The binder covered a face of 60S ribosomal protein L38 from Mucoromycota where a hydrophobic patch lay beside a group of basic side chains.

Target sequence: MEFDWCPSAKGLKTEPSNEYQGTIEPKQVQDIKQFLEIARRKDAKSGRIKKKGSQTKFKVRCSRYLYTLVINDAAKAEKLKQSLPPTLLIETIKN

Starting binder, a 93-residue minibinder: MEELFAYITQIIEADSVKEARRLLRRAERAAAKMPPSELIEAARMFWHNVVVMMEGNPAQPGDEDDRPPTFKQVKKMGRRNFKNLRAWVAANQ

Backbone model:
Amino acid sequence: MEFDWCPSAKGLKTEPSNEYQGTIEPKQVQDIKQFLEIARRKDAKSGRIKKKGSQTKFKVRCSRYLYTLVINDAAKAEKLKQSLPPTLLIETIKN
Amino acid sequence: MEELFAYITQIIEADSVKEARRLLRRAERAAAKMPPSELIEAARMFWHNVVVMMEGNPAQPGDEDDRPPTFKQVKKMGRRNFKNLRAWVAANQ
Repeated sequence: MEFDWCPSAKGLKTEPSNEYQGTIEPKQVQDIKQFLEIARRKDAKSGRIKKKGSQTKFKVRCSRYLYTLVINDAAKAEKLKQSLPPTLLIETIKN
Repeated sequence: MEELFAYITQIIEADSVKEARRLLRRAERAAAKMPPSELIEAARMFWHNVVVMMEGNPAQPGDEDDRPPTFKQVKKMGRRNFKNLRAWVAANQ
């Protein structure tokens, strides 16, 4: 019986039988448009926004990578925040 | 759409991952009876993301800012972000 309701990354695991801990790797993105394309992917699940002074760090968690974008312009950061898909669970962090 | 929103609310307010998974299965069956649409797909993506977050995320070594949210924090994120989903659906109906 094939069980394909779960689009899990089963093919990403190299050792299916052991207590191998899957780790999400960081990946920095430099382009705002590229970050938005990533955030709109179906495997994008959640995001985190942290403001520190004039710098705003955006993170989007996908199946394989935790994509990070750093913006030093508050106006651009606010526009990006408002452009994120409504399907993402976004957490805004003070500090 | 109101039926699917009711499922989203129930999933967000679930007291355990087990309950959330049961509600997810019911929500999926309800969505499957509806004609496909972008709005229904968005609701499905949203409640799947809520349940996945409730199940927990792998820790990422070496980045303290990426500590996964607790079950309680996921519920709070769900409530806040559900408002955004509702607004988006209203704008696209």

Binder helices 3 and 4 rested on target P86, T87 and L89, and the loop between them set aspartates against target K50 and K59. All structures and binding effects described here were computed, not measured. Each variant was built on the best design so far, the template, and compared with it.

## Variant 1

The binder was modified through N84→R, and its predicted affinity rose. On helix 4, asparagine had only grazed target P86, whereas arginine hydrogen-bonded to the backbone of target L84, P85 and L88. Its length and donor-rich tip probably suited the carbonyls of this loop. The mutation was carried forward.

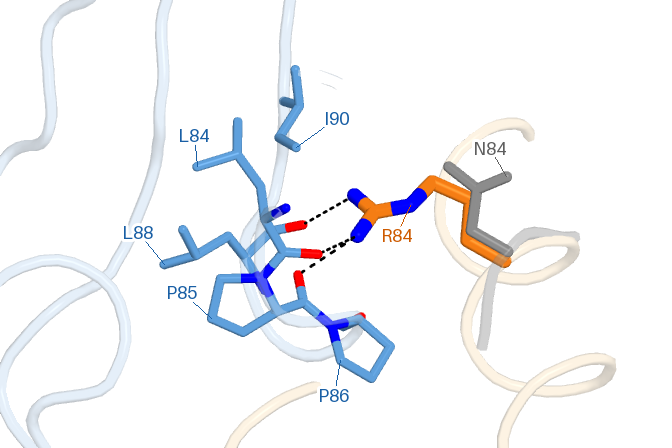
N84→R beside target L84, P85, P86 and L88, with the old side chain gray, the new one orange and target residues blue. The close-ups each come from a single predicted structure, whose polar contacts are dashed; the text goes by what most predictions agree on, which may be fewer bonds.

## Variant 2

The form with D63→P, P68→A and R84→M was predicted to perform worse than the template. In the binder loop, proline gave up salt bridges to target K57 and K59, while position 68 stayed marginal. Methionine could not replace arginine's backbone hydrogen bonds, and the pose shifted. Either polar loss may have mattered.

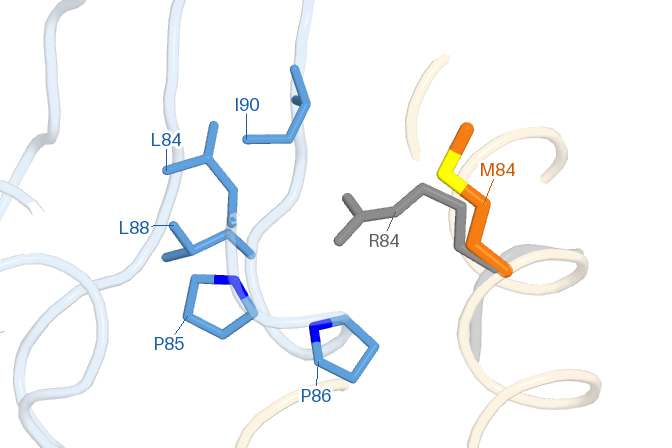
R84→M beside target L84, P85, P86 and L88.

## Variant 3

Grafting V50→I, M53→Y and L85→W onto the template greatly loosened its modelled grip. I50 and Y53 on helix 3 still touched target L89, and the tyrosine hydrogen-bonded to target S46, but W85 sat on target T87 instead of P86. Binder M45 and N49 lost target T87 as the pose shifted, suggesting too much combined bulk.

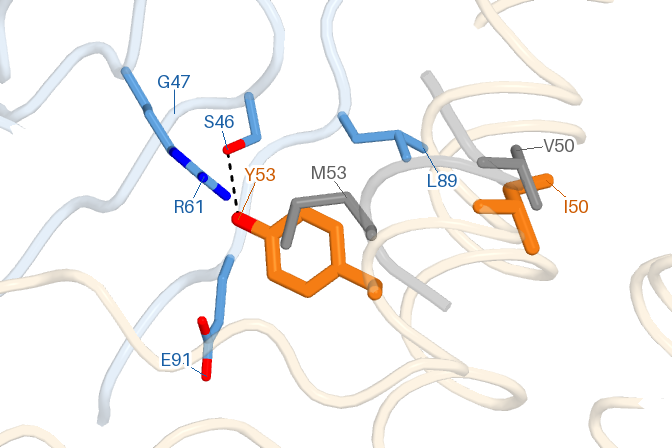
M53→Y and V50→I near target S46, R61 and L89.

## Variant 4

The F46→L variant's predicted binding fell far short of the template's. The phenylalanine, on helix 3, had packed against target T87 and L89; with leucine, no reliable pose emerged. A smaller aliphatic group apparently could not stand in for the ring.

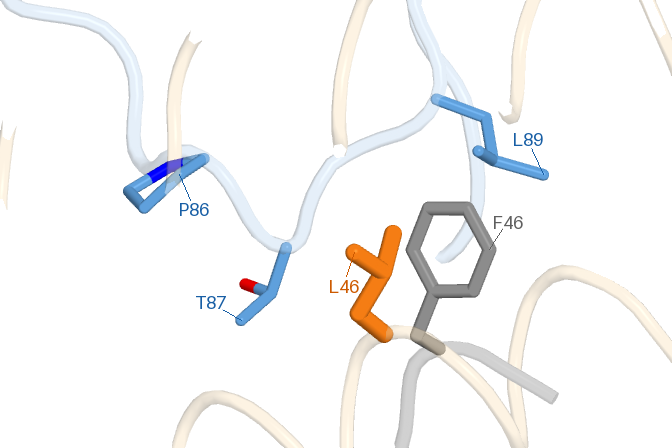
F46→L near target P86, T87 and L89.

## Variant 5

With F46→S, Q60→I and R84→V, computed affinity dropped steeply. Serine made no lasting contact, and valine rested on target P86 without arginine's hydrogen bonds. In the loop, I60 kept target P26 and exchanged target I24 for L66. The losses at 46 and 84 were the likelier causes.

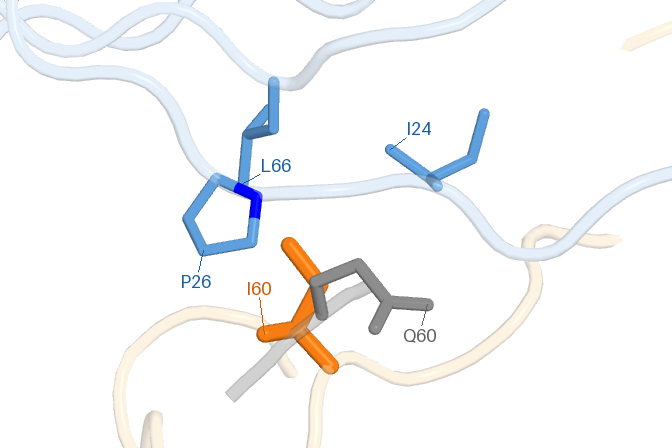
Q60→I near target I24, P26 and L66, with the old binder laid onto the new pose.

## Variant 6

In the model, the R84→Y form performed worse than the template. Tyrosine only brushed target P86, the backbone hydrogen bonds vanished, and binder D65 stopped packing against target K50. Size alone did not seem to be enough at 84.

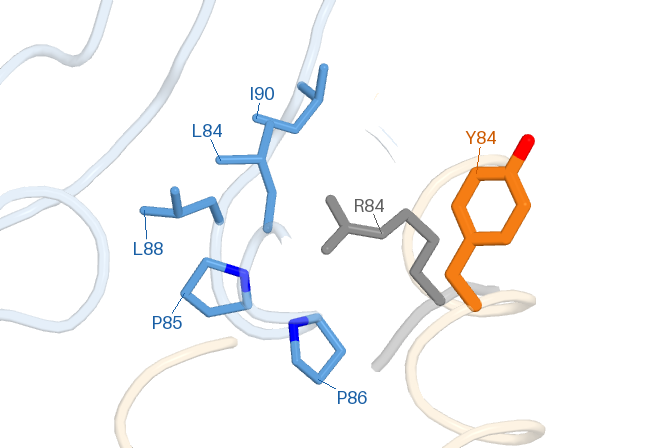
R84→Y beside target L84, P85, P86 and L88.

## Variant 7

Adding N49→I, V50→F and D65→E was predicted to weaken the grip severely. Isoleucine still packed but lacked asparagine's hydrogen bonds to the backbone of target K45 and T87. F50 stayed on target L89, and E65 kept the salt bridge to target K50. Binder F46 lost target T87 and binder D63 its bridge to target K59. Lost polar bonds and crowding were both plausible causes.

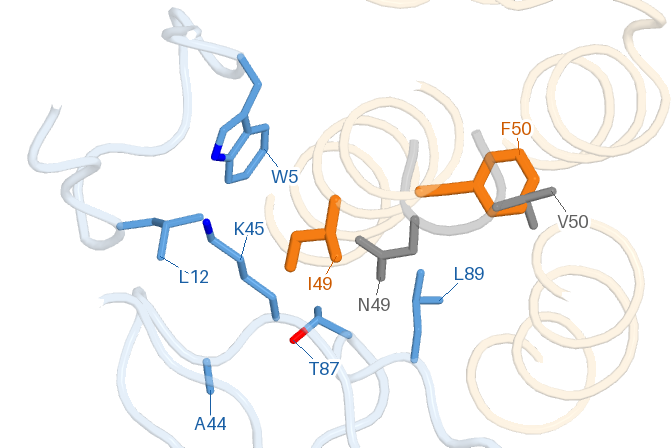
N49→I and V50→F near target K45, T87 and L89.

## Variant 8

The R67→K variant's computed binding paralleled the template's. Both residues made a backbone hydrogen bond to target R48, which presumably depended little on this loop side chain. The template was kept.

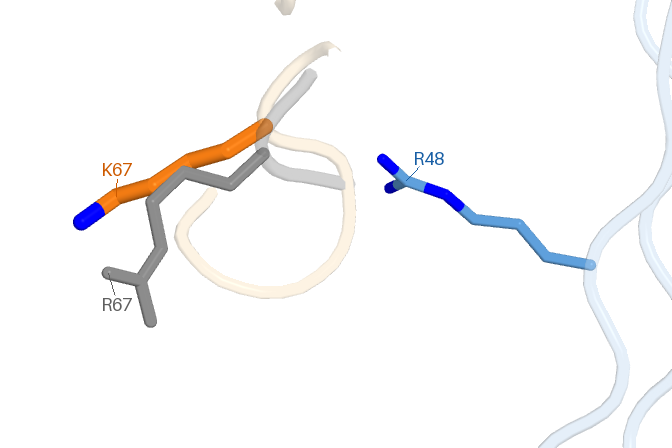
R67→K beside target R48.

## Variant 9

After F46→R, P58→Y and R67→W, predicted affinity fell sharply. No pose was trustworthy enough to give new contacts. Putting a charge where F46 had met target T87 and L89 could have been sufficient, but the bulky loop mutations were not tested separately.

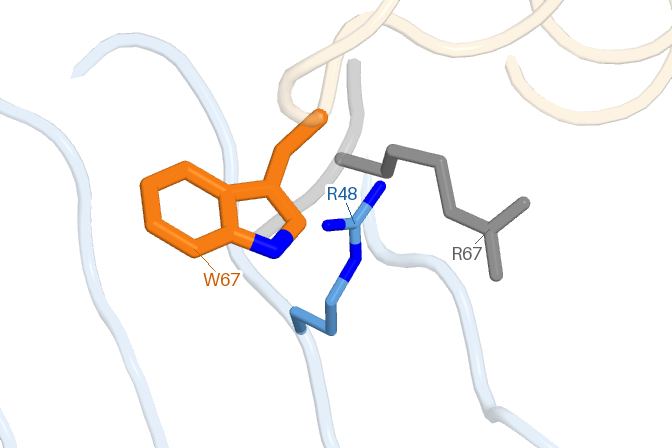
R67→W beside target R48, with the variant laid onto the earlier design's pose.

## Variant 10

The P69→K, M77→R and W88→V form was expected to bind less well than the template. On helix 4, R77 traded packing on target L89 for hydrogen bonds to the backbone of target G47 and L89 and a salt bridge with target E91. V88 still touched target P86, while K69 found no steady partner. Binder D66 lost its bridge to target K59 and binder R67 its bond to target R48, perhaps outweighing the gains.

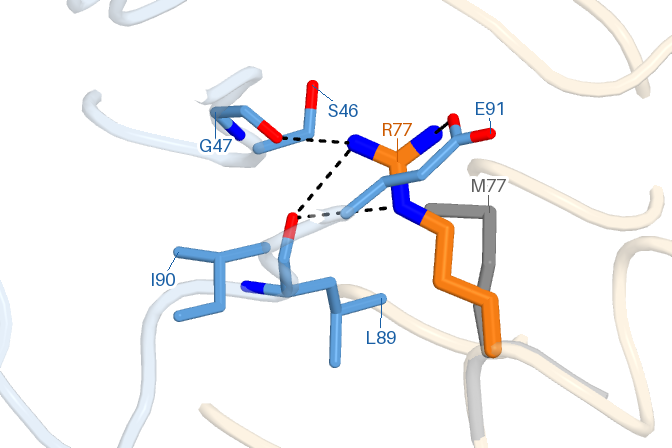
M77→R near target G47, L89 and E91, with the old binder laid onto the new pose.

## Variant 11

Grafting R84→Q onto the template loosened its predicted grip. Glutamine can donate hydrogen bonds, yet it merely skimmed target P86, like the original asparagine. Binding the target backbone seemed to require arginine's reach or charged tip.

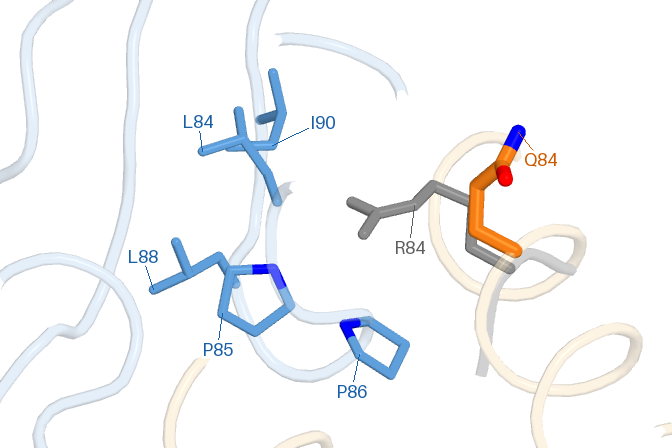
R84→Q beside target L84, P85, P86 and L88.

## Variant 12

The F46→I variant badly underperformed the template in predicted binding. As with leucine, the model found no dependable pose, again suggesting that target T87 and L89 needed the broad ring and not just a hydrophobic group.

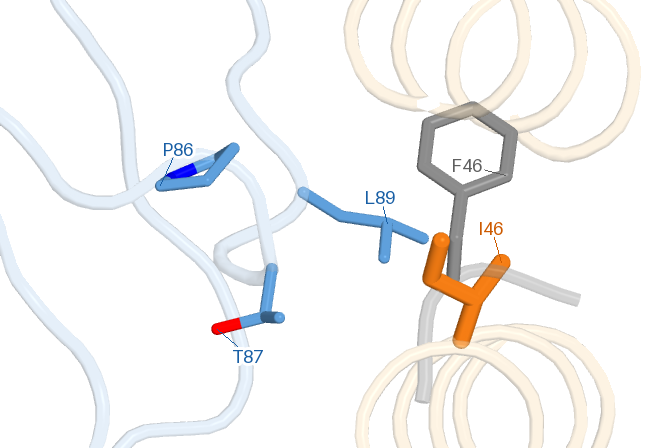
F46→I near target P86, T87 and L89.

## Variant 13

The binder received E38→R, E55→A and G62→M, and its computed affinity rose. None of the old residues had held a steady contact. Now R38 on helix 3 packed against target P7 and loop residue M62 against target T23 and P26, while A55 stayed free. The pose shifted, pairing binder R25 with target E15 and bringing binder E41 onto target P7 and S8. The wider footprint probably helped, though no mutation could be credited alone. All three were carried forward.

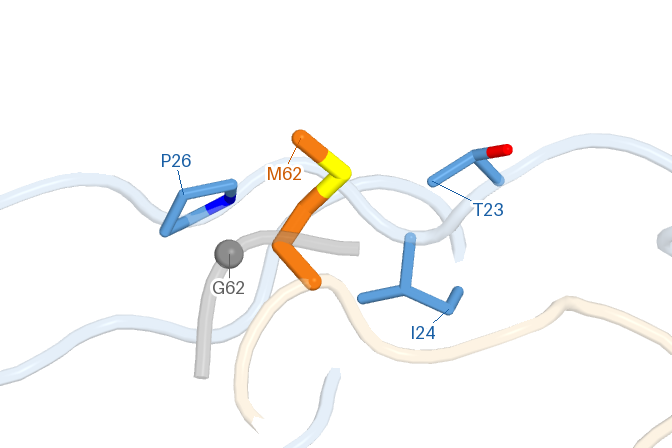
G62→M near target T23, I24 and P26, with the old binder laid onto the new pose.

## Variant 14

The D66→E form was predicted to perform on a par with the template. The longer acid kept target K59 and L66 and added a salt bridge to target R48. Packing lost elsewhere, including binder V51 on target P16, may have offset this. The template stayed.

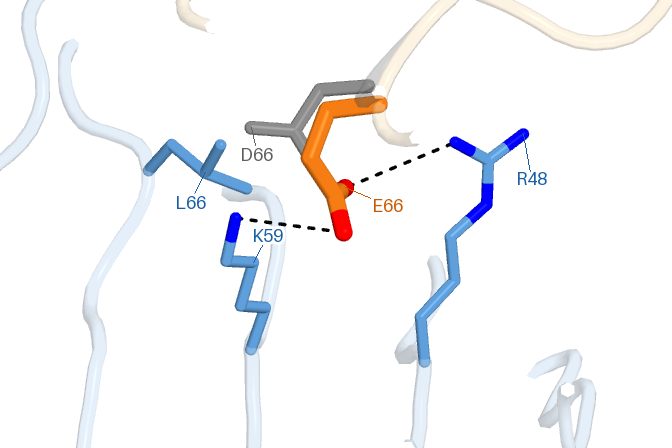
D66→E among target R48, K59 and L66.

## Variant 15

Introducing D15→K, P58→A and P69→M left the modelled grip essentially unchanged. Binder position 15 made no steady contact either way, and M69 only grazed target E91. A58 let go of target Y20 and Q21, while binder D66 gained a possibly compensating bridge to target R48. None was retained.

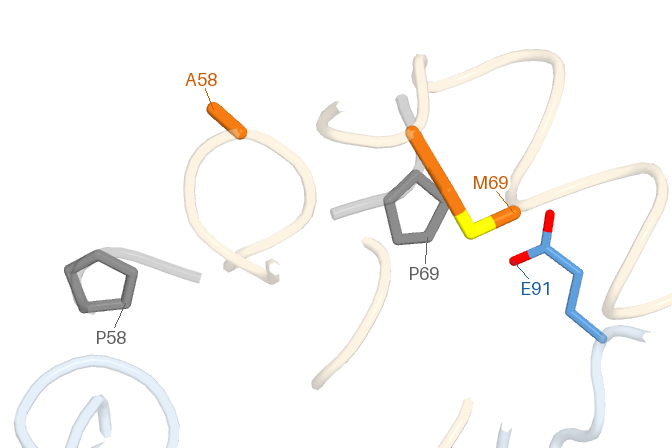
P58→A and P69→M, with target E91 drawn and the old binder laid onto the new pose.

## Variant 16

With P58→A alone, predicted binding matched the template's. Proline's packing on target Y20 and Q21 dwindled to a faint touch on Y20, so that contact apparently contributed little. Proline was kept.

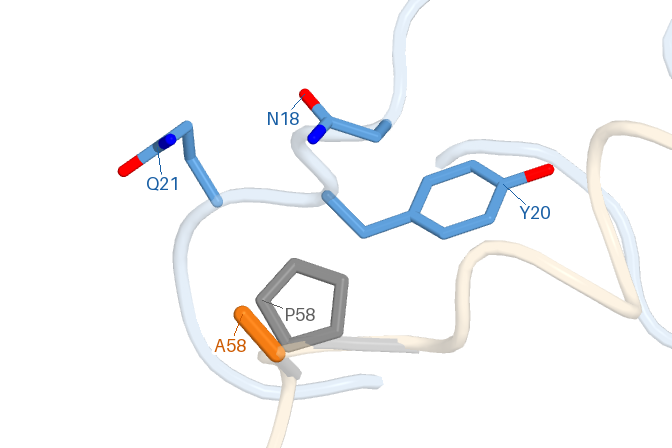
P58→A near target N18, Y20 and Q21.

## Variant 17

The binder was altered by L24→Y, and its expected affinity held steady. On helix 2, tyrosine preserved packing against target T14 and P16 and hydrogen-bonded to the backbone of target K13. Binder H48 lost its own bond there, so the exchange may have been even. Leucine stayed.

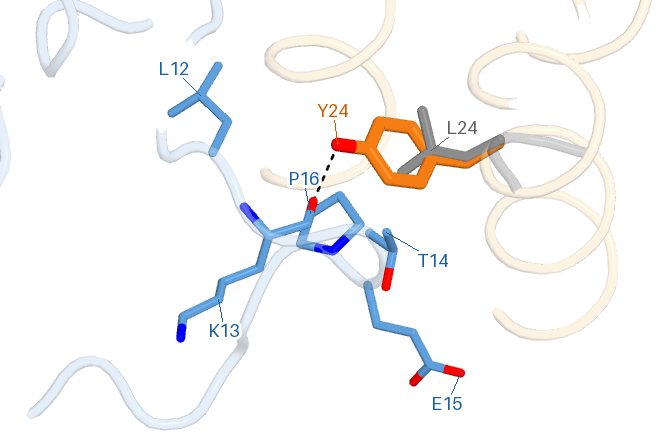
L24→Y beside target K13, T14 and P16.

## Variant 18

The form combining L24→Y, K72→Q and K76→R performed about as well as the template in the model. This time tyrosine packed only against target T14, and binder positions 72 and 76 on helix 4 remained without steady contacts. Binder A59 and M62 left target T23, at no evident cost. The template was unchanged.

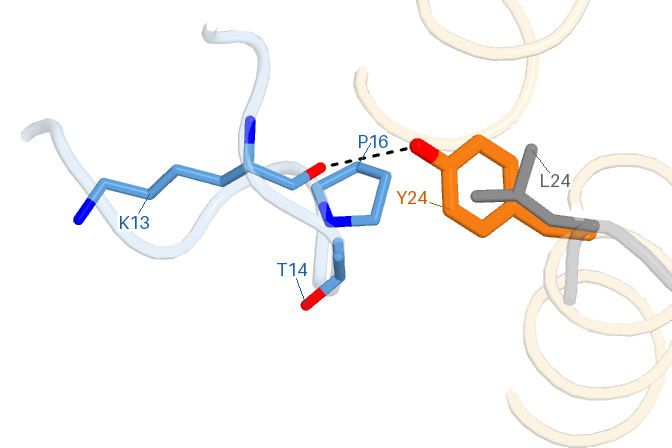
L24→Y near target K13, T14 and P16.

## Variant 19

Grafting R38→E, A55→P and R84→T onto the template drastically loosened its predicted grip. Glutamate lost target P7, and threonine packed on target P86 without arginine's backbone bonds. Proline had no steady contact but may have strained helix 3. Binder R25 also lost its bridge to target E15. The blame could not be divided.

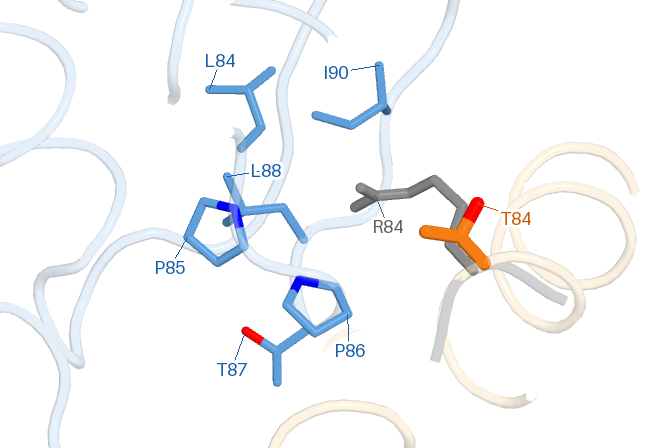
R84→T beside target L84, P85, P86 and L88.

## The resulting design

Variant 13 was the best overall, carrying E38→R, E55→A, G62→M and N84→R. It was predicted to bind far better than the start, with a confidently modelled interface.

Final binder: MEELFAYITQIIEADSVKEARRLLRRAERAAAKMPPSRLIEAARMFWHNVVVMMAGNPAQPMDEDDRPPTFKQVKKMGRRNFKRLRAWVAANQ

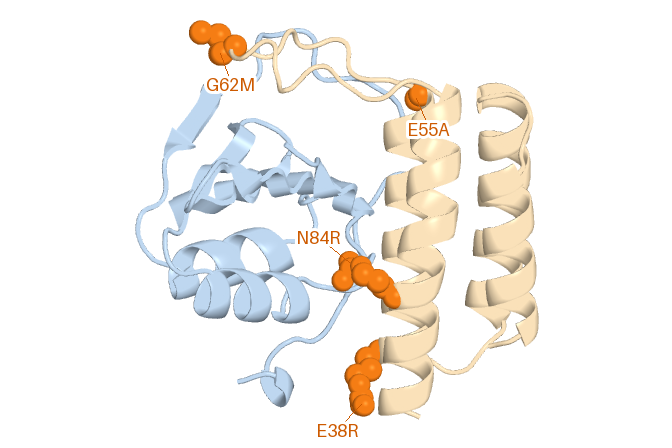
The final complex, with the target pale blue, the binder pale orange and side chains that differ from the start as orange spheres.

## What the target wanted

The predictions favored phenylalanine at binder position 46, against target T87 and L89, and arginine at 84, bonded to the backbone of target L84, P85 and L88. Single mutations supported both choices.

Evidence from combined mutations was less direct. It favored keeping binder N49 for backbone hydrogen bonding, V50, M53 and M77 as moderately sized hydrophobes on target L89, and L85 and W88 on target P86. The best design also set loop acids at 65 and 66 against target K50 and K59, and its R38 and M62, introduced with A55, extended the interface to target P7, T23 and P26.

Binder positions 24, 58, 66 and 67 tolerated tyrosine, alanine, glutamate and lysine respectively, without predicted gain. The predictions argued against aliphatic replacements for F46, uncharged residues at 84 and, more tentatively, extra bulk around target L89.